Researcher: What is the target, and where does the binder sit on it?

Modeller: It is the bacillithiol system redox-active protein YtxJ from Flavobacteriaceae, possibly just one domain. The binder, a nanobody, is modelled against a strand, loop and helix near its C-terminus. Structures and outcomes alike are computed, not measured: each effect comes from comparing predicted interfaces.

Researcher: The target sequence is: MGFFDKFLKADEDTSKTPKKSIDWLEVKKVNDVETILETSKRQTAIVFKHSTRCPVSRMALNRFEAEADFDNSQVAFFFLDLIQYREVSNLIAEKFQVTHQSPQIIILQNQKIIGHFSHHEIQAEVVADLIN

The starting nanobody is: QVQLVESGGGLVQAGGSLRLSCAASESISNFLFMGWFRQAPGPEREFVATILISKGKPYYRNSVKGRFTISRDNAKNTVYLQMNNMKPEDTAVYYCAASLLGALRSPESVDYWGQGTQVTVSS

Co-folded model of the target and the binder:
């Protein structure tokens, strides 16, 4: 088994369906909330509010990432660290009129909230059913 | 002011069937989800079934899958729960619920509650 054979096997393995991953856009500044709204005019904007100190939030995030099967041309994903960026989290709750929860996902189309899910209700299949 | 009115509760023998109705005072297309919770003796209302109104897509508590069917009739502003092969453990007060934007899988996501209807399954 030569080096060239290992290279060919690696190419065959990479021909399998690639592992899906979410391209998270980080939300760190107040002005990023405007970016979410503007993006929602062209794509479904999904905002995941995560607590880095909460195991329940970590489990929800991991499950969502593992189950997500979305067309990146139709969906944009935004990630908010609730612990580090509290000012932004507070603005989102106020501006979107959604009571803060942790973890929480907020779904926007055309600058309007079309749904929000918290804790164990965060399921990629349900989100896909909503936006499809 | 939104009102949800349940009907169809009552007494049924084990293995029997019962159909609940929930009539809304406004168009059900105004809600993201409608569905049913139940409360047996104990501290909390538990999720039974919900339907995504825009798509007609149902979701069920595992213990009722295959026995219960939730459906909607937009023209009548009504959601139904068909309960088949009923068991004594299904005995509870059943509440209609609706959400404007939440998933309707826990009481915290409910925006509107009905008054409740008693369902009793005798052996």
């Amino acid at each position: 088994m030569g080096f060239f054979d290992k290279f060919l096997k690696a190419d065959e393995d990479t021909s399998k369906t690639p592992k899906k991953s979410i391209d998270w856009l980080e939300v760190k500044k107040v002005n990023d909330v405007e970016t979410i709204l503007e993006t929602s005019k062209r794509q479904t904007a999904i905002v995941f509010k995560h607590s880095t100190r909460c195991p329940v939030s970590r489990m929800a995030l991991n499950r969502f990432e593992a189950e997500a099967d979305f067309d990146n041309s139709q969906v944009a994903f935004f990630f908010l660290d609730l612990i580090q960026y509290r000012e932004v989290s507070n603005l989102i709750a106020e501006k979107f009129q959604v009571t803060h929860q942790s973890p929480q996902i907020i779904i926007l189309q055309n600058q309007k909230i079309i749904g929000h899910f918290s804790h164990h209700e965060i399921q990629a299949e349900v989100v896909a059913d909503l936006i499809n | 002011q939104v009102q949800l009115v349940e009907s169809g509760g009552g007494l049924v023998q084990a293995g029997g069937s019962l159909r609940l109705s929930c009539a809304a005072s406004e168009s059900i297309s105004n809600f993201l989800f409608m569905g049913w919770f139940r409360q047996a003796p104990g501290p909390e209302r538990e999720f039974v079934a919900t339907i995504l109104i825009s798509k007609g897509k149902p979701y069920y508590r595992n213990s009722v899958k295959g026995r219960f069917t939730i459906s909607r009739d937009n023209a009548k502003n009504t959601v139904y729960l068909q309960m088949n092969n009923m068991k004594p453990e299904d005995t509870a007060v059943y509440y209609c619920a609706a959400s404007l934007l939440g998933a309707l899988r826990s009481p915290e996501s409910v925006d509107y509650w009905g008054q409740g209807t008693q369902v009793t399954v005798s052996s």

Numbering is sequential along each chain, without an antibody scheme. The first step is S109A in CDR3. Is a gain, a loss or no change predicted?

Modeller: A loss. The binder's Ser109 hydrogen-bonds to the target's Glu121, whereas alanine only grazes it. The hydroxyl probably matters as a partner for that carboxylate. Serine stays.

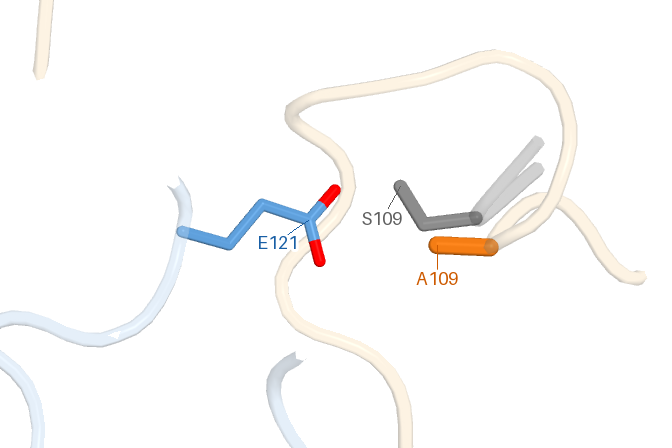
S109A beside the target's Glu121, with the old side chain gray, the new one orange and target residues blue. These views use one predicted model apiece and draw its polar contacts as dashes; a bond that most other predictions lack is treated as absent in the text.

Researcher: Is predicted binding tighter or looser after L101I, also in CDR3?

Modeller: Much looser. Leu101 lies along the target's strand from Ile113 to His116 and makes a backbone-to-backbone hydrogen bond with His116. With isoleucine, the complex cannot be placed reliably. Branching next to the backbone may disturb that close approach, so leucine stays.

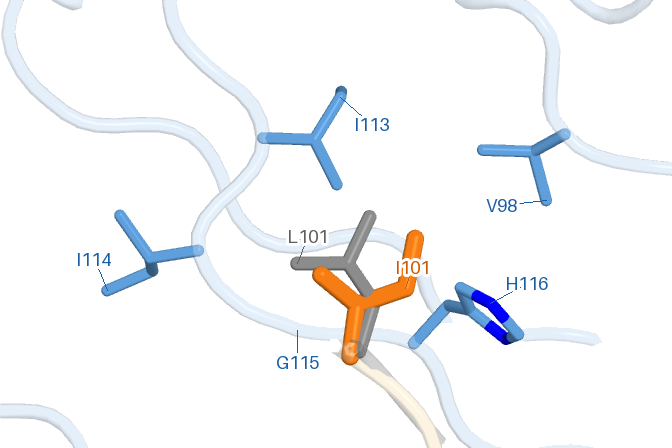
L101I with the target's Val98 and Ile113 to His116.

Researcher: Does the K57H variant, in CDR2, lose predicted affinity?

Modeller: No, it is roughly preserved. Lys57 forms a salt bridge with the target's Asp129, and histidine rests against that residue instead. The charge pair therefore seems dispensable. With nothing gained, the current lead keeps lysine.

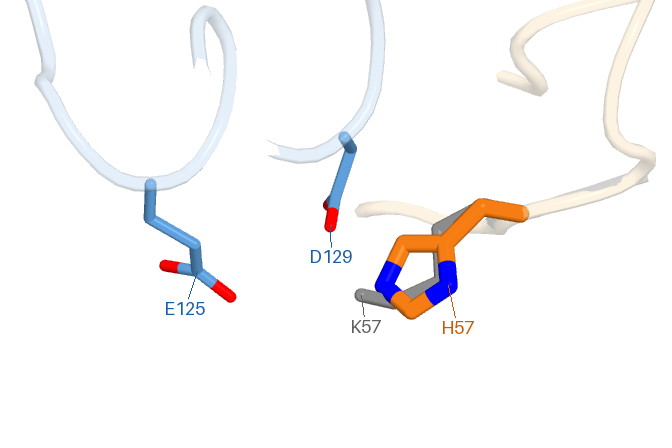
K57H near the target's Glu125 and Asp129.

Researcher: What about G102P in CDR3: predicted gain, loss or no change?

Modeller: A large loss. Gly102 only brushes the target's His116 and Phe117, yet proline leaves no trustworthy binding geometry. Its ring restricts the backbone and removes an amide hydrogen, which could distort the loop beside the binder's Leu101. The swap is dropped.

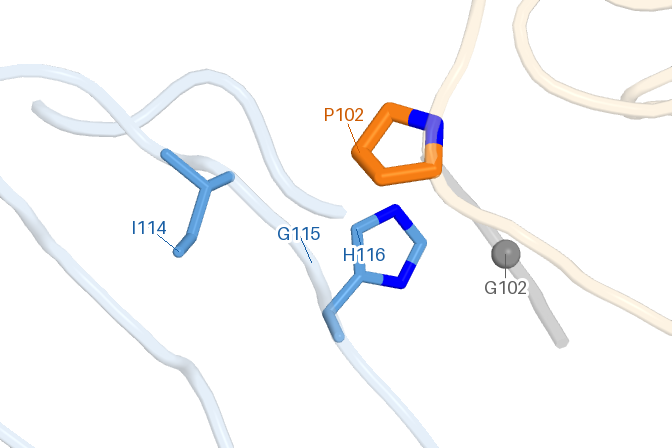
G102P beside the target's Ile114, Gly115 and His116.

Researcher: Does L52Y, in CDR2, make modelled binding tighter or looser?

Modeller: Far looser. Leu52 sits against Asp129 and Leu130 on the target's helix. The tyrosine variant has no dependable placement, so I can only infer that its large ring fits poorly there. Leucine remains.

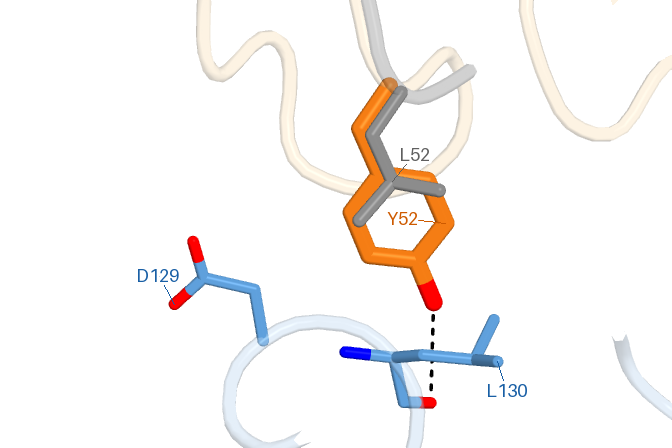
L52Y against the target's Asp129 and Leu130.

Researcher: Is V110A, in CDR3, expected to cost affinity?

Modeller: No, it gains predicted affinity. Neither valine nor alanine touches the target consistently, so contacts don't explain this. A smaller side chain might let the loop settle differently. V110A enters the current lead.

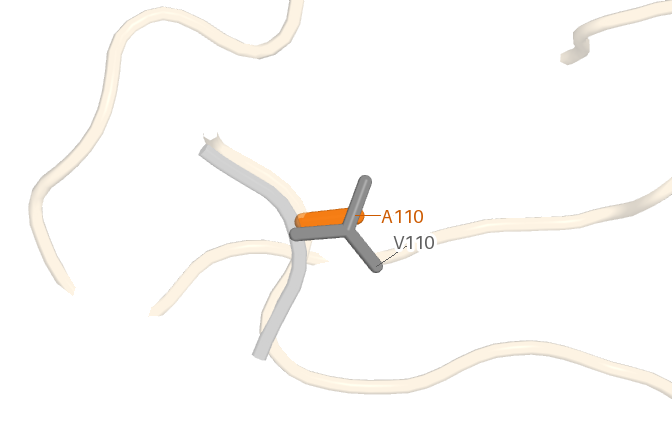
V110A, with no target residue close enough to draw.

Researcher: On that background, is G102N a computed gain, a loss or no change?

Modeller: A loss. Where glycine made only glancing contact, asparagine hydrogen-bonds to the target's His116. However, the binder's Phe33 loses its packing on the target's Phe117, which may outweigh the new bond. Asparagine is not kept.

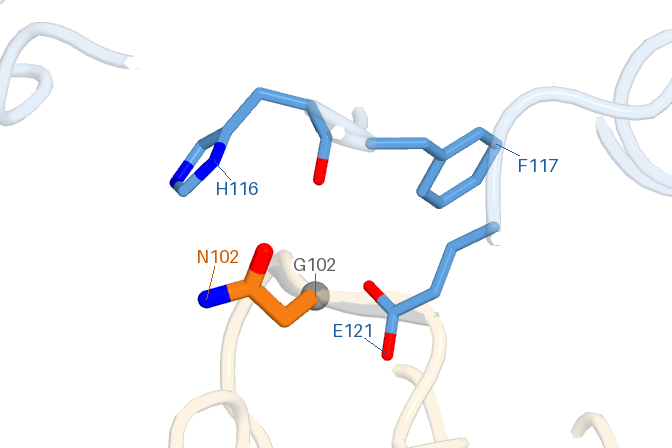
G102N with the target's His116, Phe117 and Glu121.

Researcher: Should we expect tighter or looser binding from K55R in CDR2?

Modeller: Much looser, in the prediction. In the current lead, Lys55 hydrogen-bonds to the backbone of the target's Asp129 and Asn132. Arginine keeps only the Asp129 bond, and the binder's Phe33 again leaves the target's Phe117. Lysine's compact tip may suit the carbonyls at the helix end better than a broad guanidinium. Lysine stays.

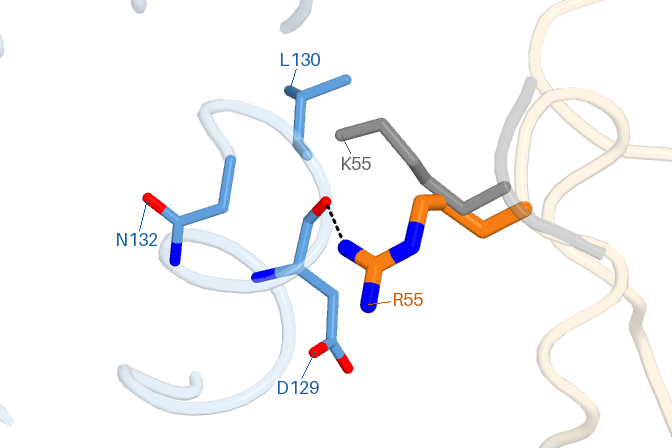
K55R near the target's Asp129, Leu130 and Asn132.

Researcher: Does the L52V variant lose affinity in the prediction?

Modeller: Yes, a great deal. Leucine packed against the target's Asp129 and Leu130, but valine gives no reliable arrangement to inspect. Since both a larger and a smaller side chain fare badly, leucine's reach and shape appear to matter. It stays.

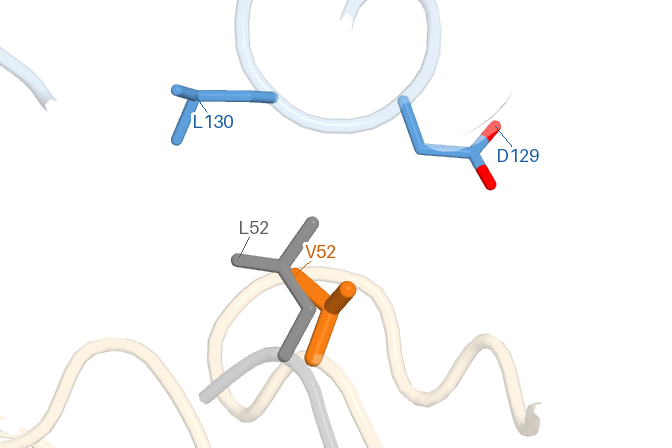
L52V against the target's Asp129 and Leu130.

Researcher: Gain, loss or no change in the prediction for G102K?

Modeller: A gain. Lysine packs on the target's His116, which glycine hardly reached. The binder's Leu32 also gains contact with the target's Phe117, and its Lys55 bonds to the backbone of the target's Leu130. A long, flexible chain may lie along His116 without the disruption that proline or asparagine seems to cause. G102K joins V110A in the current lead.

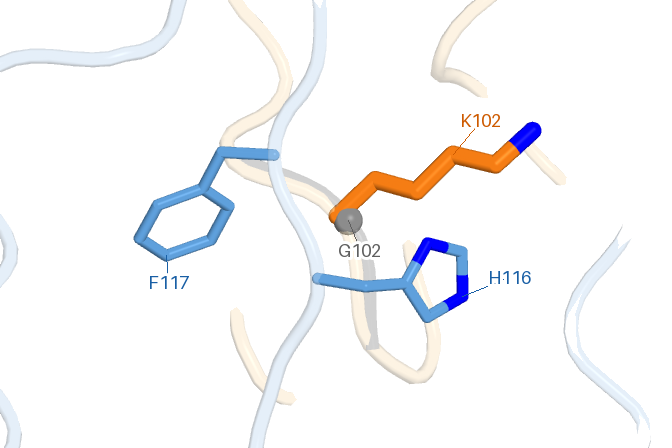
G102K beside the target's His116 and Phe117.

Researcher: Is binding computed to be tighter or looser after F33I in CDR1?

Modeller: Far looser. In the current lead, Phe33 just skims the target's Val126, and isoleucine makes no lasting contact. The binder's Leu32 picks up the target's Leu130, while its Leu101 loses the target's Ile113. These small shifts hardly explain so large a drop, though the ring may support the surrounding loops. Phenylalanine stays.

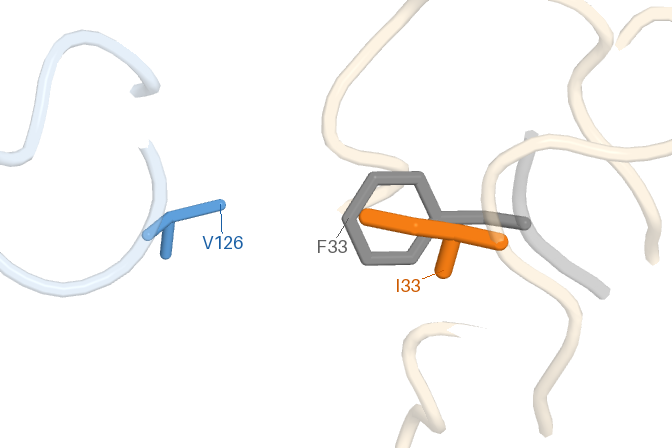
F33I near the target's Val126.

Researcher: Does its neighbour's swap, L32N, lose predicted affinity?

Modeller: Yes, heavily. Leu32 packs on the target's Phe117, whereas asparagine hydrogen-bonds to the backbone of the target's Ile114. The binder's Lys55 also loses its bond to the target's Leu130. A polar contact seems a poor trade for covering an aromatic ring, and leucine is retained.

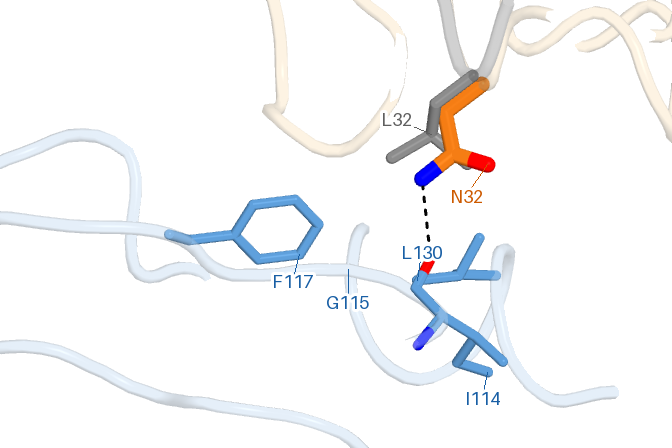
L32N with the target's Ile114, Gly115, Phe117 and Leu130.

Researcher: For Y59L in CDR2, is a gain, a loss or no change expected?

Modeller: A large predicted loss. Tyr59 both packs on the target's Val126 and hydrogen-bonds to its Asp129. With leucine, the binder's position becomes uncertain. Ring and hydroxyl disappear together, so I can't say which matters more. Tyrosine remains.

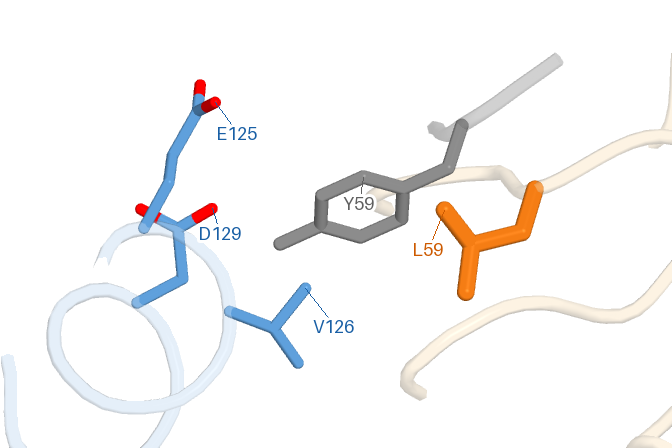
Y59L beside the target's Glu125, Val126 and Asp129.

Researcher: Tighter or looser modelled binding after L101F?

Modeller: Looser, though the drop is less severe than with isoleucine. Phenylalanine keeps the backbone bond to the target's His116 and most of the strand packing, but loses Ile114. The binder's Ser106 also loses a hydrogen bond to the target's Glu121. Both replacements are hydrophobic, so shape probably decides the fit. Leucine stays.

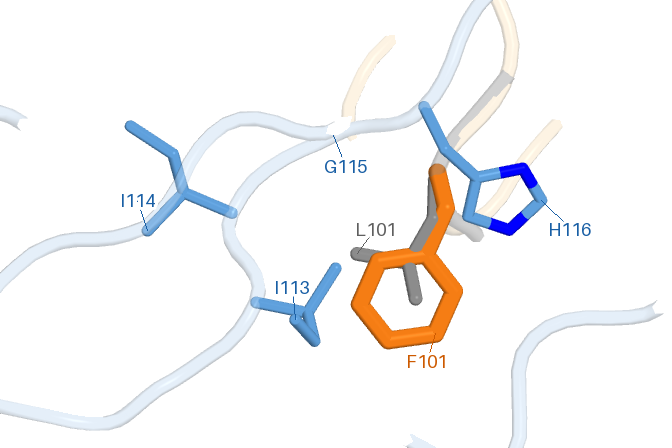
L101F along the target's Ile113 to His116.

Researcher: Is the R105M variant, in CDR3, predicted to lose affinity?

Modeller: No, it is predicted to gain. Arg105 packs on the target's Glu121, bonds to it through the backbone and hydrogen-bonds to the target's Gln123. Methionine keeps both Glu121 contacts, packs on Gln123 instead and adds a backbone bond to the target's His120. The binder's Lys57 also gains packing on the target's Asp129. Arginine had no salt bridge to give up, and a slimmer, neutral chain may let the loop sit closer. R105M goes into the current lead.

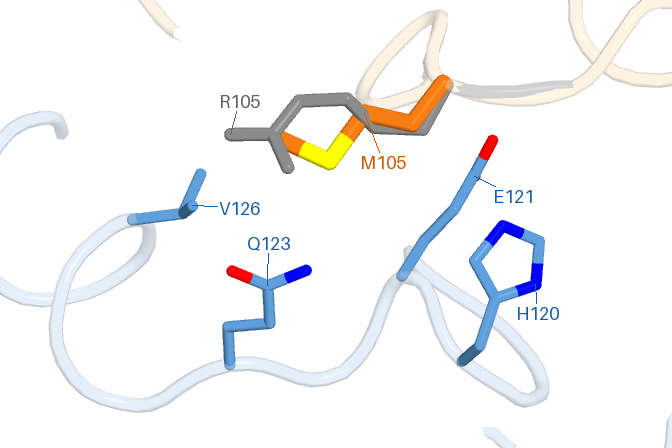
R105M among the target's His120, Glu121, Gln123 and Val126.

Researcher: And K57R: predicted gain, loss or no change?

Modeller: Essentially no change. Lys57 now forms salt bridges with the target's Glu125 and Asp129. Arginine keeps the bridge and packing at Asp129 but loses Glu125. As with histidine, the position seems tolerant provided Asp129 is contacted. The current lead keeps lysine.

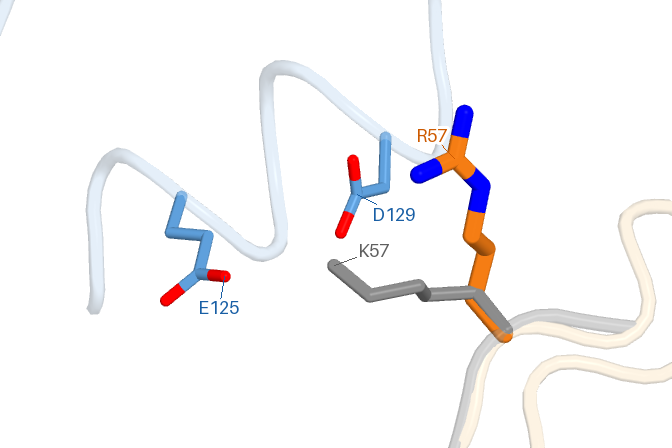
K57R near the target's Glu125 and Asp129.

Researcher: Which design comes out best overall?

Modeller: The one carrying V110A, G102K and R105M. It is predicted to bind far better than the start, with a confidently modelled interface. Its sequence is: QVQLVESGGGLVQAGGSLRLSCAASESISNFLFMGWFRQAPGPEREFVATILISKGKPYYRNSVKGRFTISRDNAKNTVYLQMNNMKPEDTAVYYCAASLLKALMSPESADYWGQGTQVTVSS

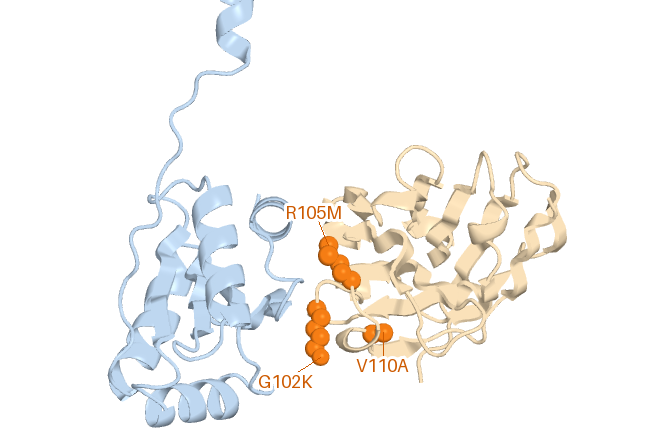
The final complex, with the target pale blue, the binder pale orange and the changed side chains as orange spheres.

Researcher: So what does this target want from a binder?

Modeller: Along the target's strand, the predictions favor leucine at binder position 101, bonded through its backbone to His116, with lysine at 102 lying against that histidine. The target's Phe117 suits nonpolar cover from the binder's Leu32, Phe33 and Ala103.

At the target's loop, they favor methionine at binder position 105, with Ser106 and Ser109 offering hydroxyls to the target's Glu121. Alanine is preferred to valine at binder position 110, outside the contact surface.

On the target's helix, they favor the binder's Leu52 against Asp129 and Leu130, its Tyr59 across Val126 and Asp129, and its Lys55 bonding to the backbone at the helix end. Binder position 57 accepts lysine, histidine or arginine.

The predictions argue against reshaping the binder's leucines at 52 and 101, removing its rings at 33 and 59, or placing proline at 102. Even lysine to arginine is costly at 55, and asparagine at 32 or 102 shows that a new hydrogen bond need not make up for lost packing.